# Designing a minibinder for a response regulator receiver protein

The target is a response regulator receiver protein from the Patescibacteria group.

Target sequence: MTKIVIIDDNEAILEAVKIALDGFGYEVLTSTKGEMFIPTIARIQPAVVLLDLLLSGEDGGEVAKALRKNNDTKNIPIILISADPSAEKIAKDSGIEGFLSKPFDLDRLLAVVDDCVCN

Starting binder sequence: SKNLSDEEKAEIIGQQMKLAANSFGSEEERNNSDVIVTEDEENGKYLIVVRLPKEVVERLDKQPRSKAVLEKYKRKLEKKYGLRVRVRYKKK

Co-folded model of the target and the binder:
Amino acid sequence: MTKIVIIDDNEAILEAVKIALDGFGYEVLTSTKGEMFIPTIARIQPAVVLLDLLLSGEDGGEVAKALRKNNDTKNIPIILISADPSAEKIAKDSGIEGFLSKPFDLDRLLAVVDDCVCN
Amino acid sequence: SKNLSDEEKAEIIGQQMKLAANSFGSEEERNNSDVIVTEDEENGKYLIVVRLPKEVVERLDKQPRSKAVLEKYKRKLEKKYGLRVRVRYKKK
């Protein structure tokens, strides 16, 4: 079963997204922590990491950079999620595979995830 | 803490449903959303009204799967807190 990691500081949002993606056959793991979750990401090797740029007490961009620096996670695709349109440039400059601009709907989320997973 | 009143449980459920309904939205949309909890006289339970910006309500109305996701999440919360609630989503 294809594994997806979602990192967002809000548990309600994590649960809603998990419910949505579980319904399409993904195994979804959630975390409110970015850098502290990297060892788990390295162990489980998800097909993609969905990463919100705004995390309480952390910069999601720095989490993305940390994932790229770690030999066990550097090749895992990342989809950045942000309301800030300038973040798409950050994604491209950091070699990030996908970008979801808020607001988006469930169909858009599923399409971006499917594209990353299926290539 | 020891025990939450049913009203406190309903408020927690409502705040979680507000956040879930805005899960795909901007922070501004989330900040312009609120929750009103009242007694549901027809059922002797709580009615939770989640008030959302027009754009959020319209997005939910276009997406039946999003409403189904919210209903599943509500049922999880009901089980967690042992409280049955009704939730309505209205334009603010």
């Amino acid at each position: 079963m294809t594994k997806i990691v979602i990192i967002d500081d809000n548990e309600a949002i994590l649960e809603a997204v998990k419910i949505a993606l579980d319904g399409f056959g993904y195994e979804v793991l959630t975390s409110t922590k970015g850098e502290m979750f990297i060892p788990t990401i390295a162990r489980i090797q998800p097909a993609v990491v969905l990463l919100d740029l705004l995390l309480s007490g952390e910069d999601g961009g720095e989490v993305a950079k940390a994932l790229r620096k770690n030999n066990d996670t550097k090749n895992i695709p990342i989809i950045l999620i942000s309301a800030d349109p300038s973040a798409e440039k950050i994604a491209k400059d950091s070699g990030i595979e996908g970008f979801l601009s808020k607001p988006f709907d469930l169909d858009r989320l599923l399409a971006v995830v499917d594209d990353c997973v299926c290539n | 803490s020891k025990n939450l009143s049913d009203e406190e449980k309903a408020e927690i459920i409502g705040q979680q449903m507000k956040l879930a309904a805005n899960s795909f939205g901007s922070e501004e949309e989330r900040n312009n959303s609120d929750v009103i909890v009242t007694e549901d006289e027809e059922n002797g339970k709580y009615l939770i009204v989640v008030r959302l910006p027009k754009e959020v309500v319209e997005r939910l109305d276009k997406q039946p799967r999003s409403k189904a996701v919210l209903e599943k999440y509500k049922r999880k919360l009901e089980k967690k807190y042992g409280l049955r609630v009704r939730v309505r989503y209205k334009k603010k």

All structures and binding outcomes here are computed, not measured.

## Helix 4 and other binder helices

The reference, meaning the best design so far, is initially the starting binder. Its Glu71, in helix 4, makes no steady target contact. If it acquires Glu71→Leu, which way does binding move?

Probably nowhere; the prediction stays flat, and the reference is kept. Leucine makes no steady contact either, which likely explains the tie.

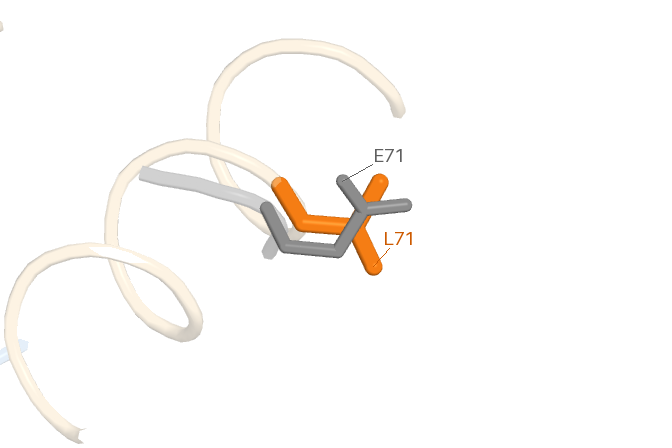
Glu71→Leu, with the old side chain gray and the new one orange; target residues, blue in close-ups, are too distant to appear here. Here and below, any dashes link polar atoms that lie close in one sampled model; the discussion ignores those that don't recur across predictions.

Binder Tyr73, also in helix 4, rests against target Ala12, Glu15 and Ile19. Which is predicted to bind more tightly, the Tyr73→Val variant or the reference?

The reference. The variant has no reliable placement on the target, perhaps because valine is too short to cover the surface beneath the ring.

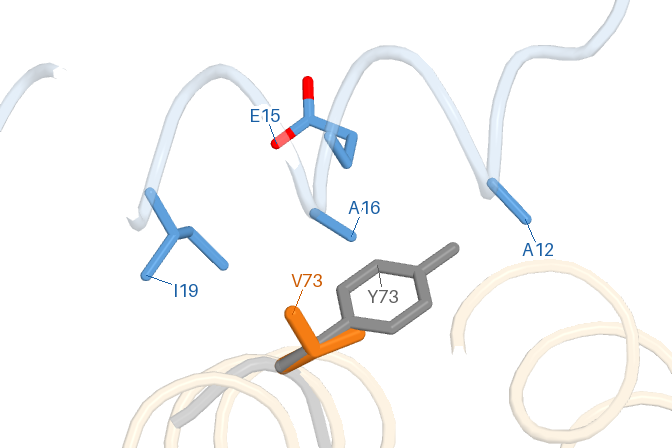
Tyr73→Val, overlaid on the earlier pose, with target Ala12, Glu15, Ala16 and Ile19.

Arg65 in binder helix 4 lies against target Phe24 and forms a salt bridge with target Asp107. After Arg65→Glu, how well does the design bind?

Less well than before, the prediction suggests. Its pose is uncertain, but reversing the charge plausibly turns attraction to Asp107 into repulsion.

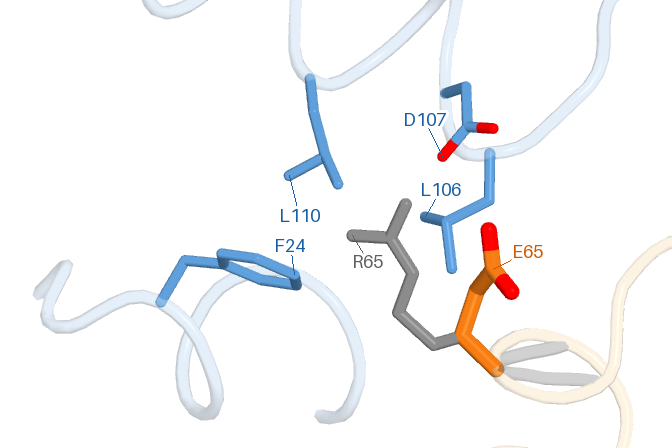
Arg65→Glu, overlaid on the earlier pose, with target Phe24, Leu106, Asp107 and Leu110.

Further along that helix, binder Lys72 leans on target Ile19. If the reference acquires Lys72→Trp, where does predicted binding go?

Downward, most likely. No dependable pose emerges. Lysine's slender, flexible chain may fit beside Ile19 where a rigid indole cannot.

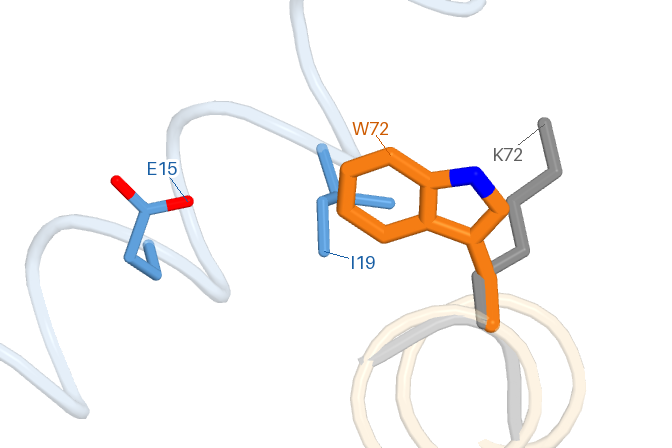
Lys72→Trp, overlaid on the earlier pose, with target Glu15 and Ile19.

Val69 in binder helix 4 nestles against target Ala16, Ile19 and Ala20. Does the Val69→Leu variant or the reference bind more tightly?

Neither; they look equivalent in the prediction, so valine stays. The pose shifts, and leucine meets target Asp107 instead. Among other changes, binder Ser23 trades target Ile13 for Pro103, while binder Leu19 and Phe24 reach target Ala16. Gains and losses may cancel.

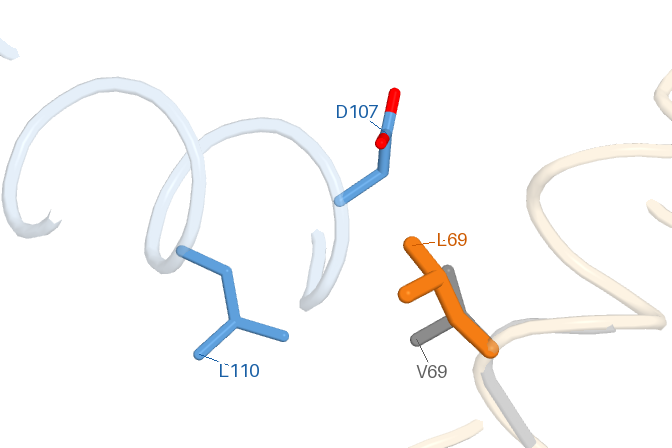
Val69→Leu, with the old binder overlaid on the new pose, beside target Asp107 and Leu110.

Binder Tyr73 still covers target Ala12, Glu15 and Ile19. How well is the design expected to bind after Tyr73→Leu?

Probably less well than before. The variant cannot be placed with confidence. Leucine is longer than valine, yet an aliphatic chain of this size apparently cannot replace the broad ring.

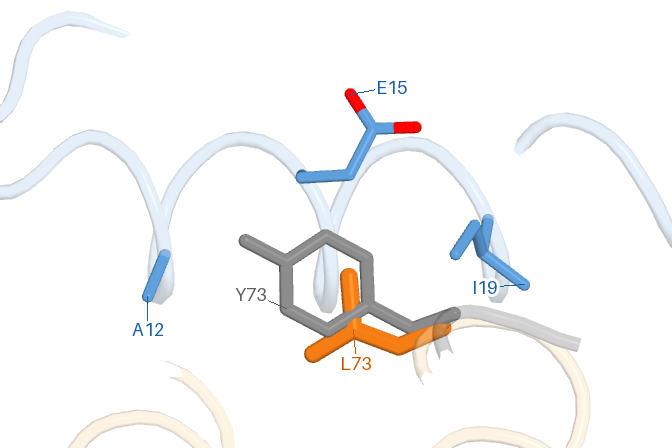
Tyr73→Leu beside target Ala12, Glu15 and Ile19.

Asp61, in binder helix 3, has no lasting contact with the target. Which way would Asp61→Thr move binding?

Predicted binding stays about level, and the mutation is set aside. Threonine also finds no steady partner, so the charge here seems to matter little.

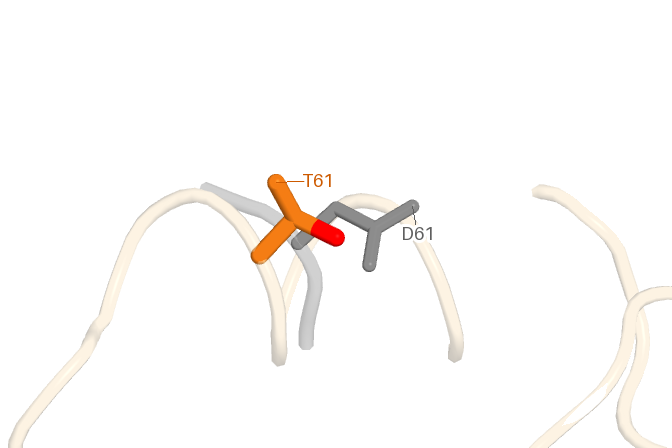
Asp61→Thr, with no target residue near enough to draw.

Glu27, in binder helix 2, likewise lacks a steady target partner. Which binds more tightly, the Glu27→Trp variant or the reference?

Neither has a predicted edge, and glutamate remains. Tryptophan grazes target Ala83, and binder Arg59 gains target Pro103. However, binder Phe24 loses its packing against target Phe104 and Leu109 and its backbone hydrogen bond to Phe104, possibly offsetting those gains.

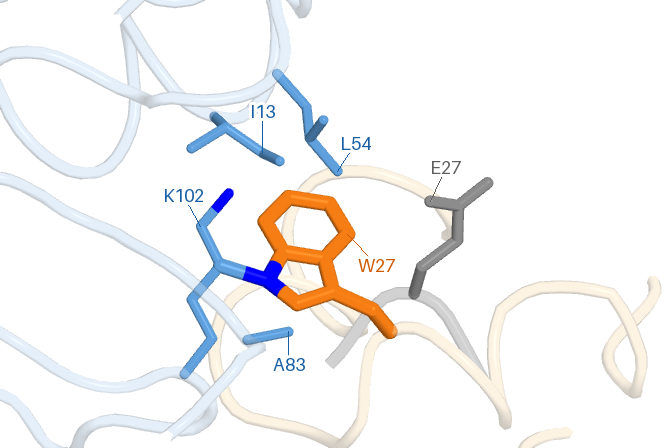
Glu27→Trp among target Ile13, Leu54, Ala83 and Lys102.

Tyr73→His changes the binder ring that lies over target Ala12, Glu15 and Ile19. How well does this variant bind?

It is predicted to bind less well than the reference. No trustworthy pose is found. Histidine is smaller and more polar, which suggests that aromaticity alone is insufficient.

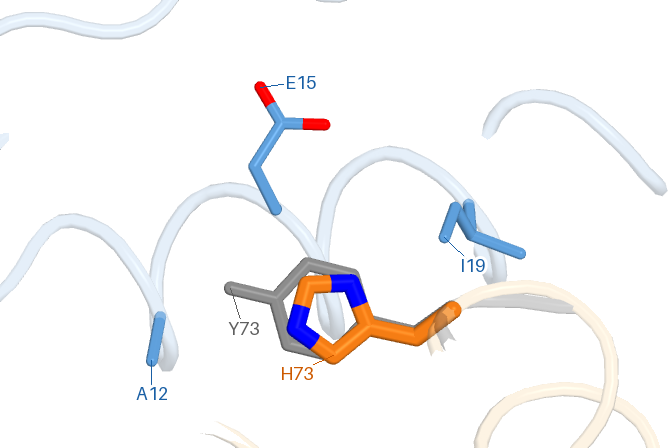
Tyr73→His, overlaid on the earlier pose, with target Ala12, Glu15 and Ile19.

## The binding loop and helix 3

Binder Ser23, in the loop after helix 1, touches target Ile13. If the reference acquires Ser23→Ala, which way does predicted binding move?

Upward, most likely, and this variant becomes the reference. Alanine keeps the Ile13 contact. Removing the hydroxyl probably suits a hydrocarbon neighbor whose side chain offers no hydrogen bond.

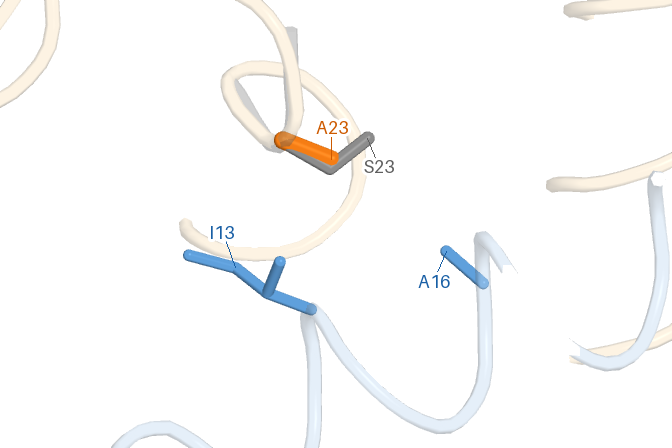
Ser23→Ala beside target Ile13 and Ala16.

In this reference, Arg59 of binder helix 3 just brushes target Pro103 and Phe104. Which is expected to bind more tightly, the Arg59→Leu variant or the reference?

The reference. Leucine only skims target Phe104 and Asp105. Binder Gln16 loses target Ala12, while binder Phe24 loses target Val17 and its hydrogen bond to Phe104. The cost may lie in these indirect losses.

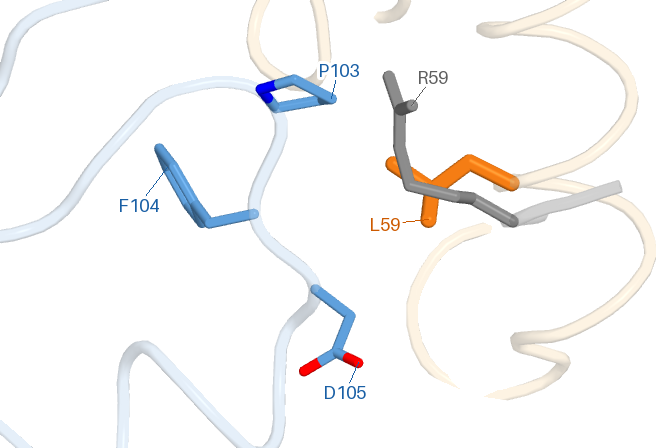
Arg59→Leu near target Pro103, Phe104 and Asp105.

Ser26, in the binder loop, lightly touches target Ala83, Lys102 and Pro103. After Ser26→Arg, how does predicted binding fare?

Probably worse than before. Arginine settles against Pro103, but binder Gln16 and Leu19 lose target Ala12, and binder Phe24 loses target Val17. The long, positive side chain may be hard to accommodate near target Lys102.

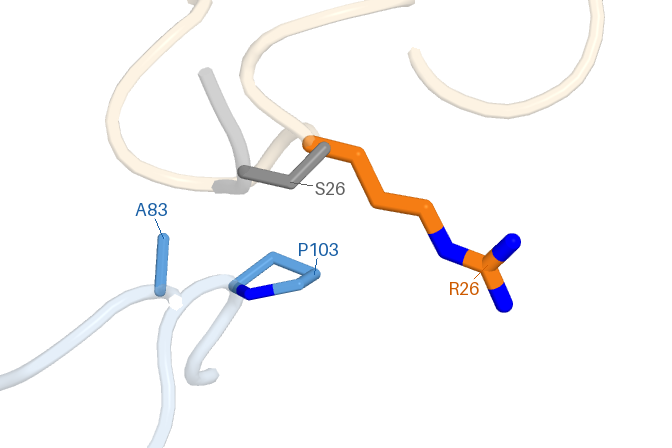
Ser26→Arg beside target Ala83 and Pro103.

Binder Arg59 remains in glancing contact with target Pro103 and Phe104. Where would Arg59→Tyr take binding?

Downward, by the prediction. Tyrosine lies against target Asp105 and hydrogen-bonds to the backbone of target Leu106. Yet binder Gln16 again loses target Ala12, and binder Phe24 loses target Val17 and Leu109. The new bond seems worth less than the lost packing.

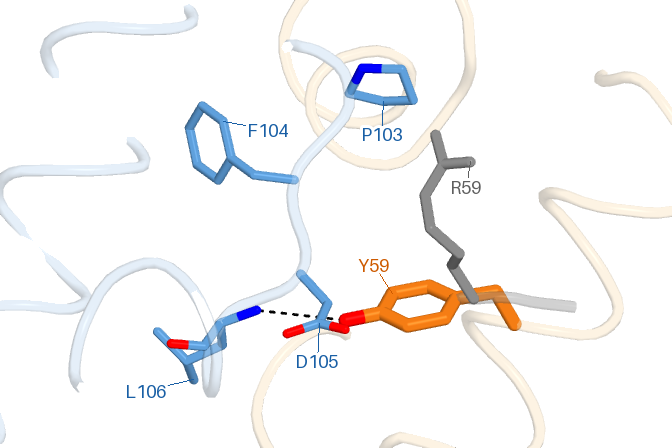
Arg59→Tyr with target Pro103, Phe104, Asp105 and Leu106.

## Helix 1 and the adjoining loop

Leu19, in binder helix 1, sits against target Asn10 and Ala12. Which binds more tightly, the Leu19→Asp variant or the reference?

The variant, by a large predicted margin, and it becomes the reference. Aspartate gives up Ala12 but keeps touching Asn10 and now hydrogen-bonds to it, while binder Arg30 gains target Ile13. A carboxylate can accept a hydrogen bond from the asparagine, which likely makes it a better partner than leucine.

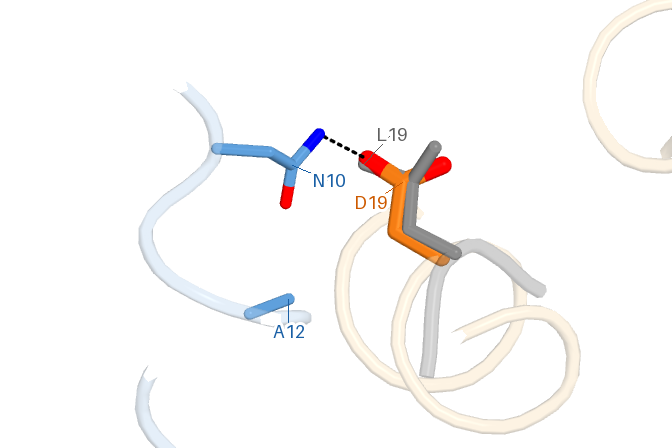
Leu19→Asp beside target Asn10 and Ala12.

Binder Ser26 now grazes target Ala83 and Lys102. After Ser26→Thr, how well is the design expected to bind?

Probably better than before, and the mutation joins the reference. Threonine makes fuller contact with both residues, although binder Gln63 loses target Asp105. The added methyl group plausibly fills a small gap without arginine's bulk or charge.

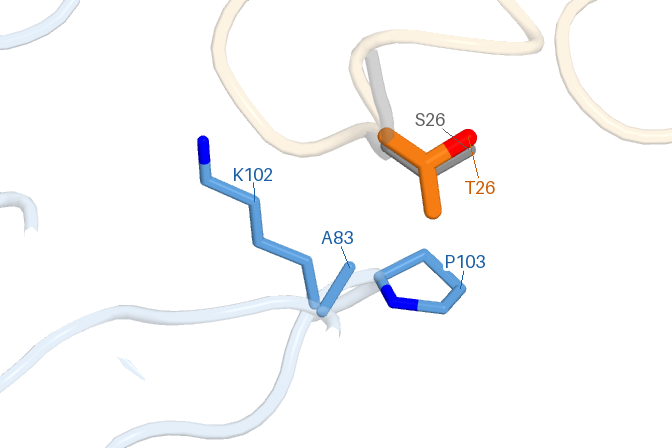
Ser26→Thr with target Ala83, Lys102 and Pro103.

## The aromatic contacts

In the updated reference, binder Tyr73 still spans target Ala12, Glu15 and Ile19. Which way would Tyr73→Arg move predicted binding?

Sharply downward. The variant has no convincing pose. Arginine could in principle pair with Glu15, but it presumably cannot reproduce the packing of tyrosine's large, neutral ring.

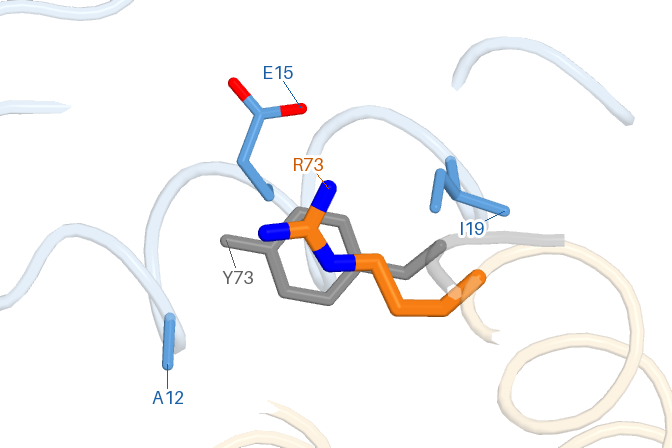
Tyr73→Arg beside target Ala12, Glu15 and Ile19.

Phe24, in the binder loop, contacts target Val17, Phe104, Asp105, Leu106 and Leu109, and shares a backbone hydrogen bond with Phe104. Does the Phe24→Met variant or the reference bind more tightly?

Neither; they are computed to be about equal, so phenylalanine stays. Methionine loses Val17 and Leu109 but keeps the other contacts and the hydrogen bond. Its flexible hydrophobic chain apparently fills enough of the site.

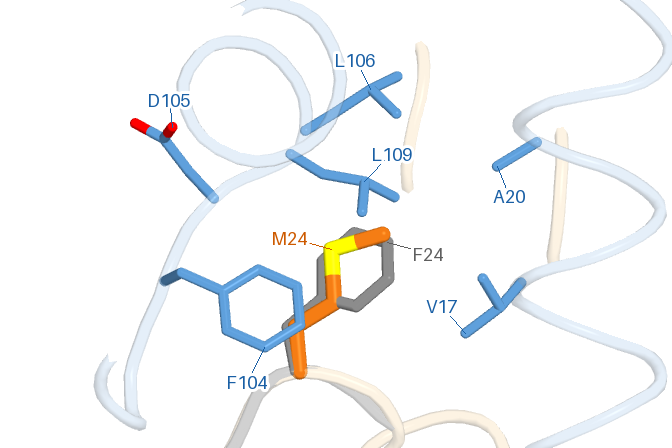
Phe24→Met among target Val17, Ala20, Phe104, Asp105, Leu106 and Leu109.

## The whole interface

The best design in the series carries Leu19→Asp, Ser23→Ala and Ser26→Thr. It is predicted to bind far better than the start, with a confidently modelled interface.

Final binder sequence: SKNLSDEEKAEIIGQQMKDAANAFGTEEERNNSDVIVTEDEENGKYLIVVRLPKEVVERLDKQPRSKAVLEKYKRKLEKKYGLRVRVRYKKK

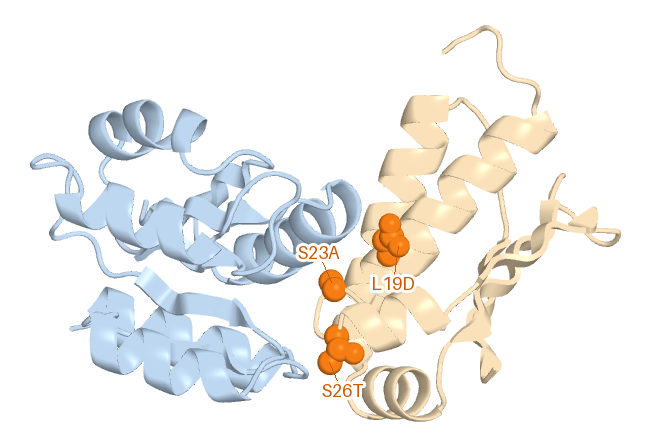
The final complex, with the target pale blue, the binder pale orange and side chains that differ from the start as orange spheres.

The predictions favor a binder whose helix 4 covers the target helix running through Ala12 and Ile19. Binder Tyr73 appears central, since every replacement tried fares worse. Beside it, binder Val69 and Lys72 supply packing, Lys76 pairs with target Glu15, and Arg65 ends up against target Phe24 and Leu106.

In helix 1 and the loop, they favor a hydrogen-bond acceptor at binder position 19 for target Asn10, a small nonpolar residue at 23 for target Ile13, and threonine at 26 for target Ala83 and Lys102. Position 24 accepts phenylalanine or methionine, both sizeable and hydrophobic, with its backbone bonded to target Phe104.

They disfavor glutamate at binder position 65, tryptophan at 72, arginine at 26, and leucine or tyrosine at 59. A new local contact appears to be a poor trade when it loosens the packing against target Ala12 and Val17.